Editing a nanobody against an RNase H domain

The surface this nanobody covers is a largely nonpolar patch of strands and neighbouring loops on an RNase H type-1 domain-containing protein from Lactobacillaceae. Every structure and outcome here is a computed prediction, and none comes from an experiment.

Target sequence: MIKIYTDAAVRPIDQQASAGCVIVTDQQQYQLKTALGPMDNHQAEFAAAIWGFEQLQTFQLPPQIVMFYTDSRLVSDAITKNYSHHYAQQLALLNNQLDRFDPVVVQWIPDRDNQGAHHLALQALS

Starting nanobody: QVQLQESGGGLVQAGSSLRLACAATGSGFIILAMGWYRQAPGKQRGMVAIITKNGKIGYADSVKGRFTISRDNAKNTVYLQMNSLKPEDTATYYCHAVTYDIAGGGPDPKEYWGQGTQVTVSS

Predicted structure:
């Protein structure tokens, strides 16, 4: 089983966003971070998820269940319902990534349980 | 607690069919995914077929078009219909479930494994 955690951070003054990602496999843990560019908090959560799954794909791991953890209720609900009022394009891009994995299960978690990905996002923001 | 009970393995000739079943029993959990993994001697355990709570299905490339996973939600049971069996399908088949407790908003998932059922396909 693969676990992937994503989170975003957005700097209020200029809306600069960043992503953090933790990937846990049977063998090891990967800690990744990147700048995303300016966007709002919800766009940033989708962008962090898309980027995280792009990184996971580069590992070319054997097919297995992927557990996707996010503290964004908007992202988790959009995947579960296959629908978003305001972020349909971001959901479509995310679904293109998720469809490369067989299968992905999204799970919402509270912020306190996503501190690893959050810390990485904060590191990439500064 | 989750218990997985497998059935349906056996010895068959190439080209034959088998149907595996796996029932999940217990209380206080939600099944996030269930499916089948297999392990042949000298090989690592690999995914065969998985079905998620939302109905998404994944198959290993080697079994696509020959194997079909299905689910009976009322019984918490998954089935693997294995058609056109080949000697390469010979392995121990393990039921696998990923679950979590209902309380607390999604703690770390737990993995459960069946004891395995032998499928042997002769030439």
């Amino acid at each position: 089983m693969i676990k992937i955690y994503t989170d975003a951070a957005v700097r209020p003054i200029d809306q600069q966003a960043s992503a953090g990602c933790v990937i846990v496999t049977d063998q090891q843990q990967y800690q990744l971070k990147t700048a995303l560019g300016p966007m709002d908090n919800h766009q940033a959560e989708f962008a962090a998820a898309i980027w995280g799954f792009e990184q996971l794909q580069t590992f070319q791991l054997p097919p297995q269940i992927v557990m996707f953890y996010t503290d964004s209720r908007l992202v988790s609900d959009a995947i579960t319902k296959n629908y978003s009022h305001h972020y349909a394009q971001q959901l479509a891009l995310l679904n293109n990534q998720l469809d490369r994995f067989d299968p992905v299960v999204v799970q919402w978690i509270p912020d306190r349980d996503n501190q690893g990905a959050h810390h990485l996002a904060l590191q990439a923001l500064s | 607690q989750v218990q997985l009970q497998e059935s349906g393995g056996g010895l068959v000739q190439a080209g034959s069919s088998l149907r595996l079943a796996c029932a999940a029993t217990g209380s206080g959990f939600i099944i996030l995914a269930m499916g089948w993994y297999r392990q042949a001697p000298g090989k690592q355990r690999g995914m065969v077929a998985i079905i998620t709570k939302n109905g998404k299905i994944g198959y290993a490339d080697s079994v696509k078009g020959r194997f079909t996973i299905s689910r009976d939600n009322a019984k918490n049971t998954v089935y693997l219909q294995m058609n056109s069996l080949k000697p390469e399908d010979t392995a121990t088949y393990y039921c696998h479930a990923v679950t979590y407790d209902i309380a607390g908003g999604g703690p770390d998932p737990k993995e459960y494994w069946g004891q395995g059922t032998q499928v042997t396909v002769s030439s």

Residues are numbered sequentially along each chain, without an antibody numbering scheme. At the start, binder M47, I50, T52 and K56 together cover target P63, I65, P103 and V105, while CDR3 lies against target M1, K3 and M67. Each mutant is made from the best design so far, called the parent, and is compared with it. All edits are in the binder.

Q: G58 in CDR2 grazes target D102, and Y100 in CDR3 grazes target Q107. What does G58->N/Y100->R do?

A: The pair is expected to hurt, so the parent stays. The mutant cannot be placed on the target with confidence, leaving no contacts to explain the result or single out either edit.

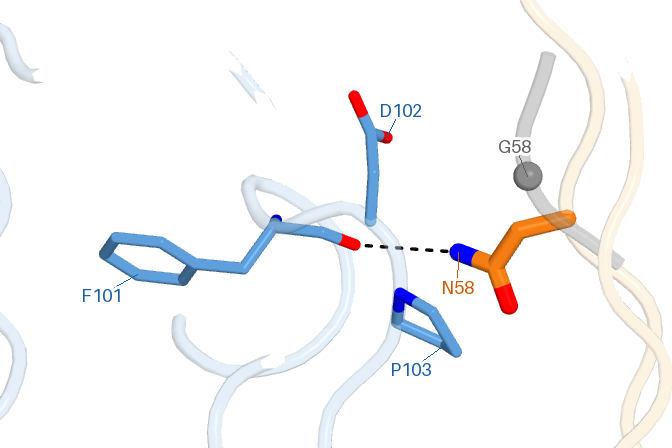
G58->N beside target F101, D102 and P103, with the old side chain gray, the new one orange and target residues blue. Here and below, any dashes link polar atoms that lie close in one sampled model; the text follows the consensus of the predictions, so the two can differ.

Q: I50 in CDR2 rests against target I65 and P103. How does I50->V fare?

A: No real change is predicted, and the parent is kept. Valine is a smaller hydrophobic residue and may serve similarly, but the mutant's position is too uncertain to tell.

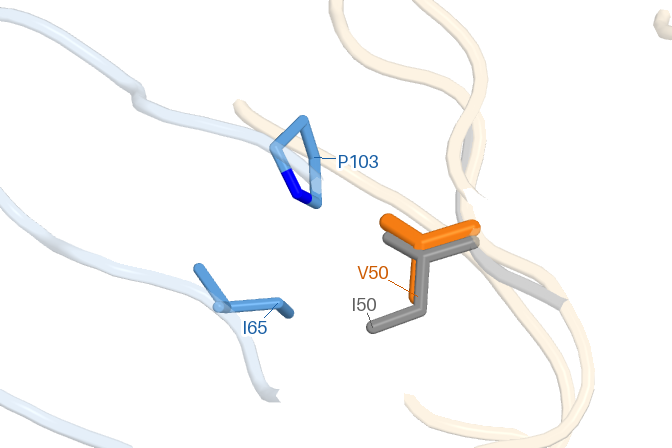
I50->V with target I65 and P103.

Q: Neither N54 in CDR2 nor P107 in CDR3 makes lasting contact with the target. What comes of N54->E/P107->D?

A: The calculation favors this mutant, which becomes the parent. D107 lies against target Y69, despite the nearby negative charge of target D113, while E54 only brushes target T80. Binder P109 loses contact with target M67. Reaching Y69 may explain the gain, though neither edit is tested alone.

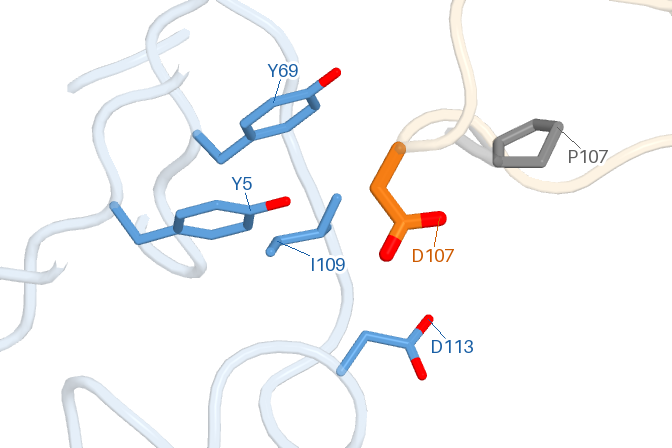
P107->D with target Y5, Y69, I109 and D113.

Q: In CDR3, Y100 skims target Q107, and G106 skims target Y69 and Q107. What about Y100->W/G106->A?

A: Predicted binding is about level, and neither edit is kept. The larger W100 ring presses on target Y69 and Q107, A106 has no stable contact, and binder D107 is no longer close to target D113. Gains and losses may cancel.

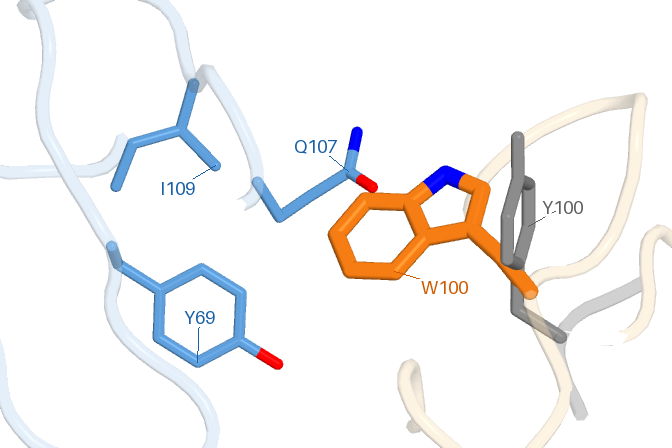
Y100->W with target Y69, Q107 and I109.

Q: Also in CDR3, G105 has no regular partner, and P109 sits against target M1 and K3. What follows from G105->R/P109->A?

A: This is expected to be a much stronger binder, and it takes over as parent. R105 forms a salt bridge with target D113, and A109 still touches target M1. Binder D107 gains a backbone hydrogen bond to target K3, and both packs against and hydrogen-bonds to target Y5. Arginine plausibly offsets the neighbouring acids while removing proline lets the loop settle, but their shares cannot be separated.

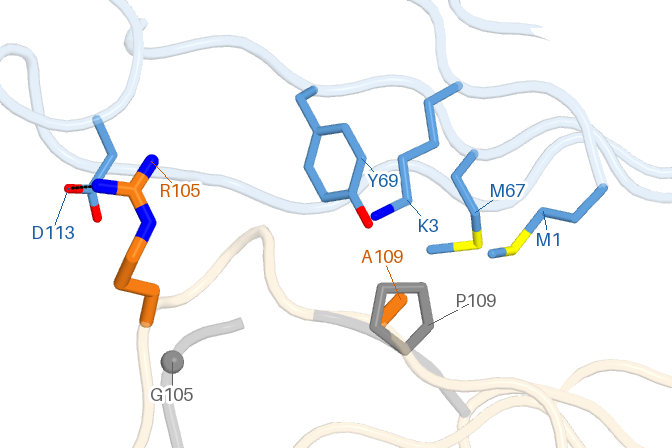
G105->R/P109->A with target M1, K3, M67, Y69 and D113.

Q: A33 in CDR1 lightly touches target I65, while D107 hydrogen-bonds to target K3 and Y5 and lies against Y5 and Y69. What is the effect of A33->I/D107->S?

A: It is strongly disfavored by the calculation and is dropped. No reliable bound arrangement emerges. Serine may be too short to replace aspartate at target Y5, and isoleucine may crowd the interface.

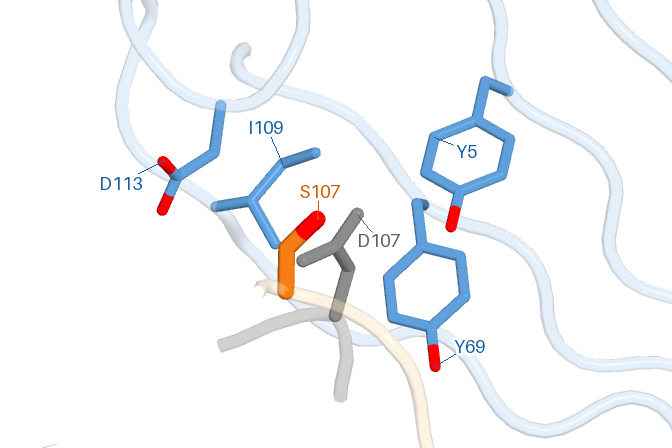
D107->S with target Y5, Y69, I109 and D113.

Q: I50 contacts target I65 and P103, and R105 pairs with target D113. How does I50->R/R105->L compare?

A: These edits are predicted to be very harmful, so the parent stands. The modelled placement is again unreliable. One edit puts a charge against a nonpolar patch and the other removes a salt bridge, so either could be responsible.

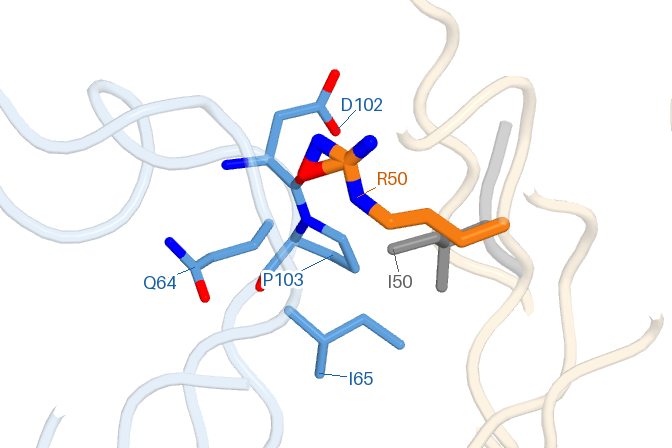
I50->R with target Q64, I65, D102 and P103.

Q: A33 has only its light touch on target I65. What does A33->I do alone?

A: It is expected to hurt and is not kept. I33 packs against target I65 and V105, and binder R105 gains a hydrogen bond to the backbone of target D113. However, binder I50 and V98 lose target I65, and binder M47 loses target P63. The extra bulk seems to displace its neighbours. The larger predicted loss with A33->I/D107->S suggests that the serine does damage of its own.

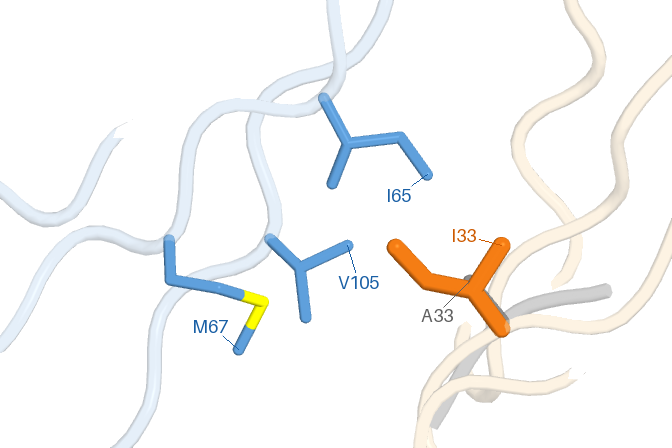
A33->I with target I65, M67 and V105.

Q: I57 in CDR2 has no consistent contact with the target. Does I57->S matter?

A: The edit is predicted to be harmless but no help, and the parent remains. S57 also stays clear of the target, which probably explains the indifference.

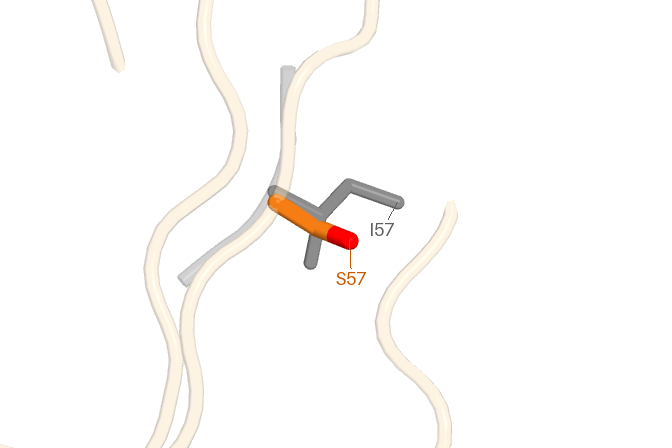
I57->S, with no target residue near enough to be drawn.

Q: L32 in CDR1 leans on target M67, and G106 just reaches target Y69, I109 and D113. What happens with L32->F/G106->P?

A: Together they are expected to help, giving a new parent. F32 spreads across target M67, V105 and Q107. P106 rests on target Q107, and its backbone hydrogen-bonds to target Y69. The broad ring likely covers the strands better, and proline may hold the loop in a suitable shape.

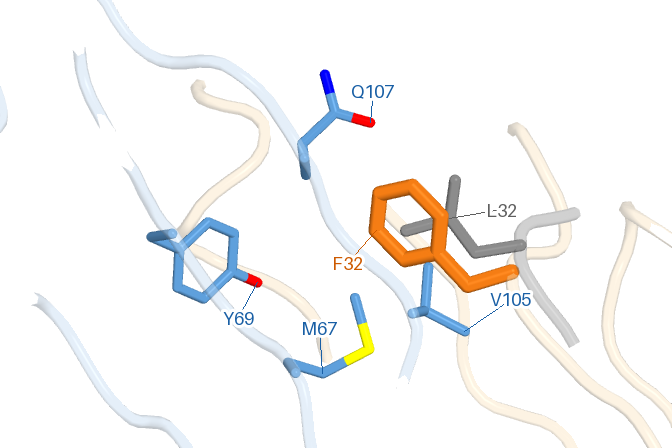
L32->F with target M67, Y69, V105 and Q107.

Q: E111 in CDR3 touches target M1 and hydrogen-bonds to its backbone, close to the like charge of target D26. What does E111->D bring?

A: The mutant is expected to be a stronger binder and becomes the parent. D111 keeps the same contacts, including the closeness to target D26, and binder V98 gains contact with target M67. The shorter acid may let the loop seat more snugly, though its own contacts do not explain the gain.

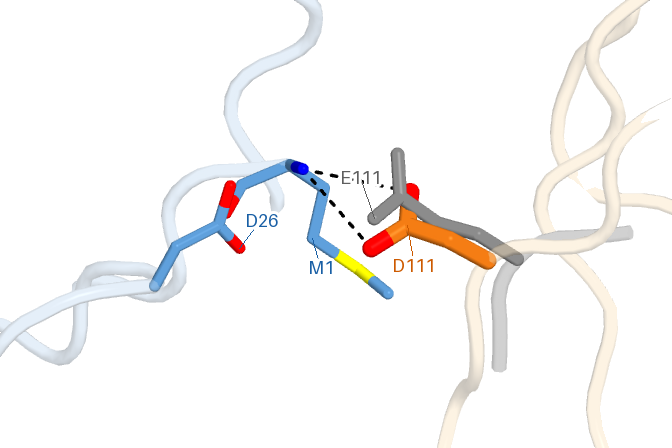
E111->D with target M1 and D26.

Q: F32 covers target M67, V105 and Q107, while P106 meets target Y69 and Q107. What is the outcome of F32->L/P106->N?

A: A far weaker binder is expected, and the parent is retained. L32 reaches only target M67, and N106 brushes several target residues without the hydrogen bond to Y69. Binder A33, M47 and V98 lose target I65, D102 and M67, respectively. Giving up both the aromatic ring and the rigid proline apparently loosens the wider interface.

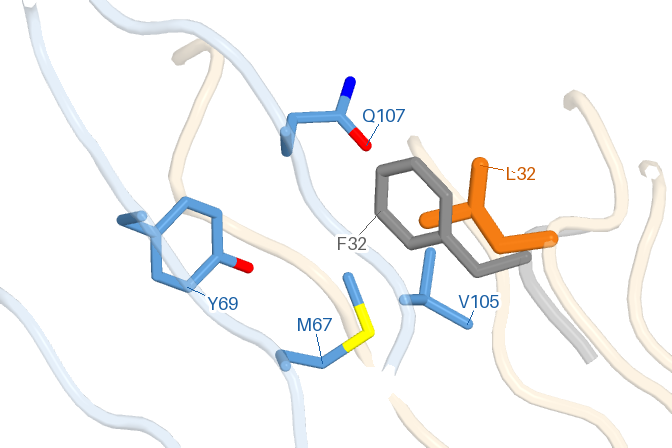
F32->L with target M67, Y69, V105 and Q107.

Q: A109 and D111 both touch target M1, with A109 hydrogen-bonding through its backbone to target K3 and D111 to the backbone of target M1. Where does A109->P/D111->E lead?

A: The calculation disfavors it, and it is set aside. Both residues still touch the target, but both hydrogen bonds disappear. Binder V98 also leaves target M67, and binder R105 loses its bond to the backbone of target D113. Proline has no backbone NH to donate, which may account for the lost bond to K3, and glutamate is already predicted to trail aspartate here.

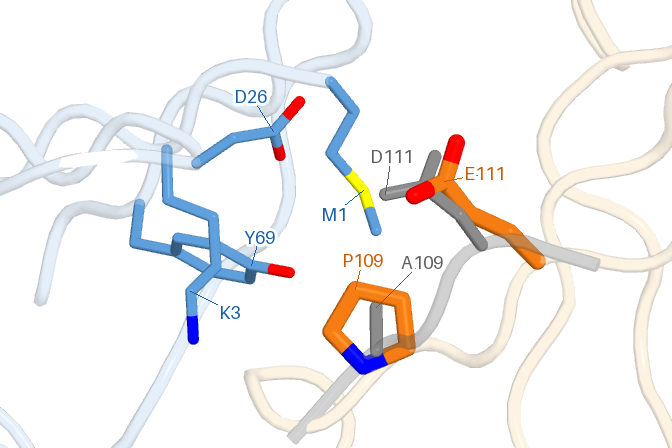
A109->P/D111->E with target M1, K3, D26 and Y69.

Q: With F32 on target M67, V105 and Q107, and D111 bonded to target M1 near D26, how does F32->I/D111->L do?

A: It is predicted to be harmful, so the parent carries on. I32 keeps target M67 and V105 but misses Q107. L111 touches target M1 without a hydrogen bond, and binder A33, M47 and I50 lose target I65, D102 and Q64, respectively. Removing the like charge near target D26 apparently does not make up for these losses.

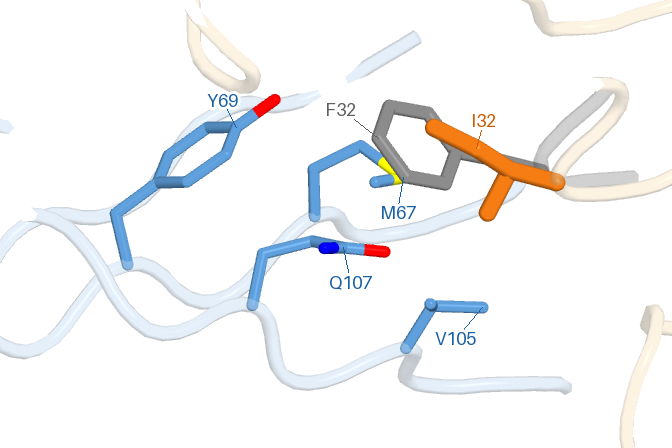
F32->I with target M67, Y69, V105 and Q107.

Q: K110 in CDR3 makes glancing contact with target M1. What does K110->E change?

A: The calculation finds little difference, and the edit is not adopted. E110 is just as peripheral, although binder M47 loses target D102. Charge at this position seems to matter little.

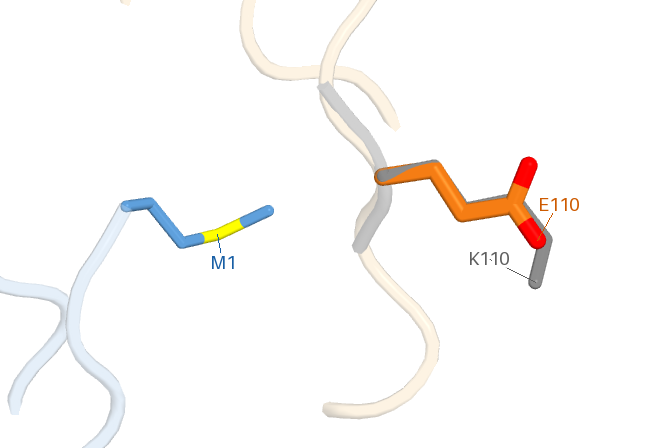
K110->E with target M1.

The best design overall carries L32->F/N54->E/G105->R/G106->P/P107->D/P109->A/E111->D. It is expected to be a much stronger binder than the start, and its interface is modelled with confidence.

Final nanobody: QVQLQESGGGLVQAGSSLRLACAATGSGFIIFAMGWYRQAPGKQRGMVAIITKEGKIGYADSVKGRFTISRDNAKNTVYLQMNSLKPEDTATYYCHAVTYDIAGRPDDAKDYWGQGTQVTVSS

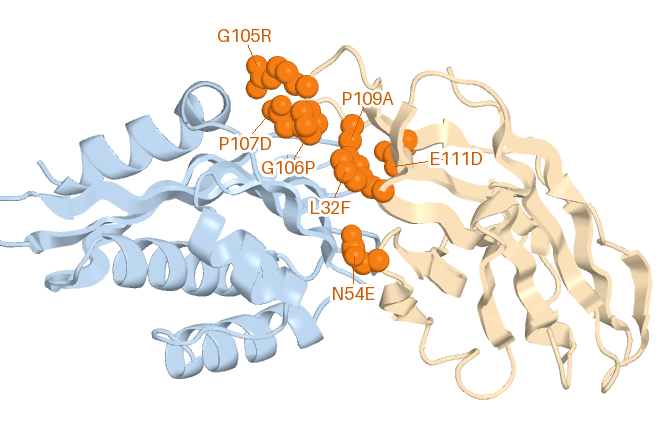
The final complex, with the target pale blue, the binder pale orange and the side chains that differ from the start as orange spheres.

For this target, the predictions favor nonpolar cover over the strands with polar anchors alongside. The cover comes from aromatic F32 on target M67, V105 and Q107, small A33 beside target I65, and binder M47, I50, T52 and V98 across the patch running from target M1 to P63 and P103.

CDR3 supplies the anchors: positive R105 for target D113, rigid P106 at target Y69, D107 for target K3 and Y5, A109 with a backbone free to bond to target K3, and the short acid D111 at target M1. Most of these arrive in pairs, so their individual worth is inferred, and only D111 is favored as a lone edit.

The calculations argue against a bulky isoleucine at binder position 33 and, less directly, against arginine at 50, proline at 109, smaller aliphatic residues at 32, and giving up R105, P106 or D107. Nearby like charges appear tolerable for binder D107 and D111, which also make hydrogen bonds, and the edits tried at binder positions 57 and 110 offer no predicted gain.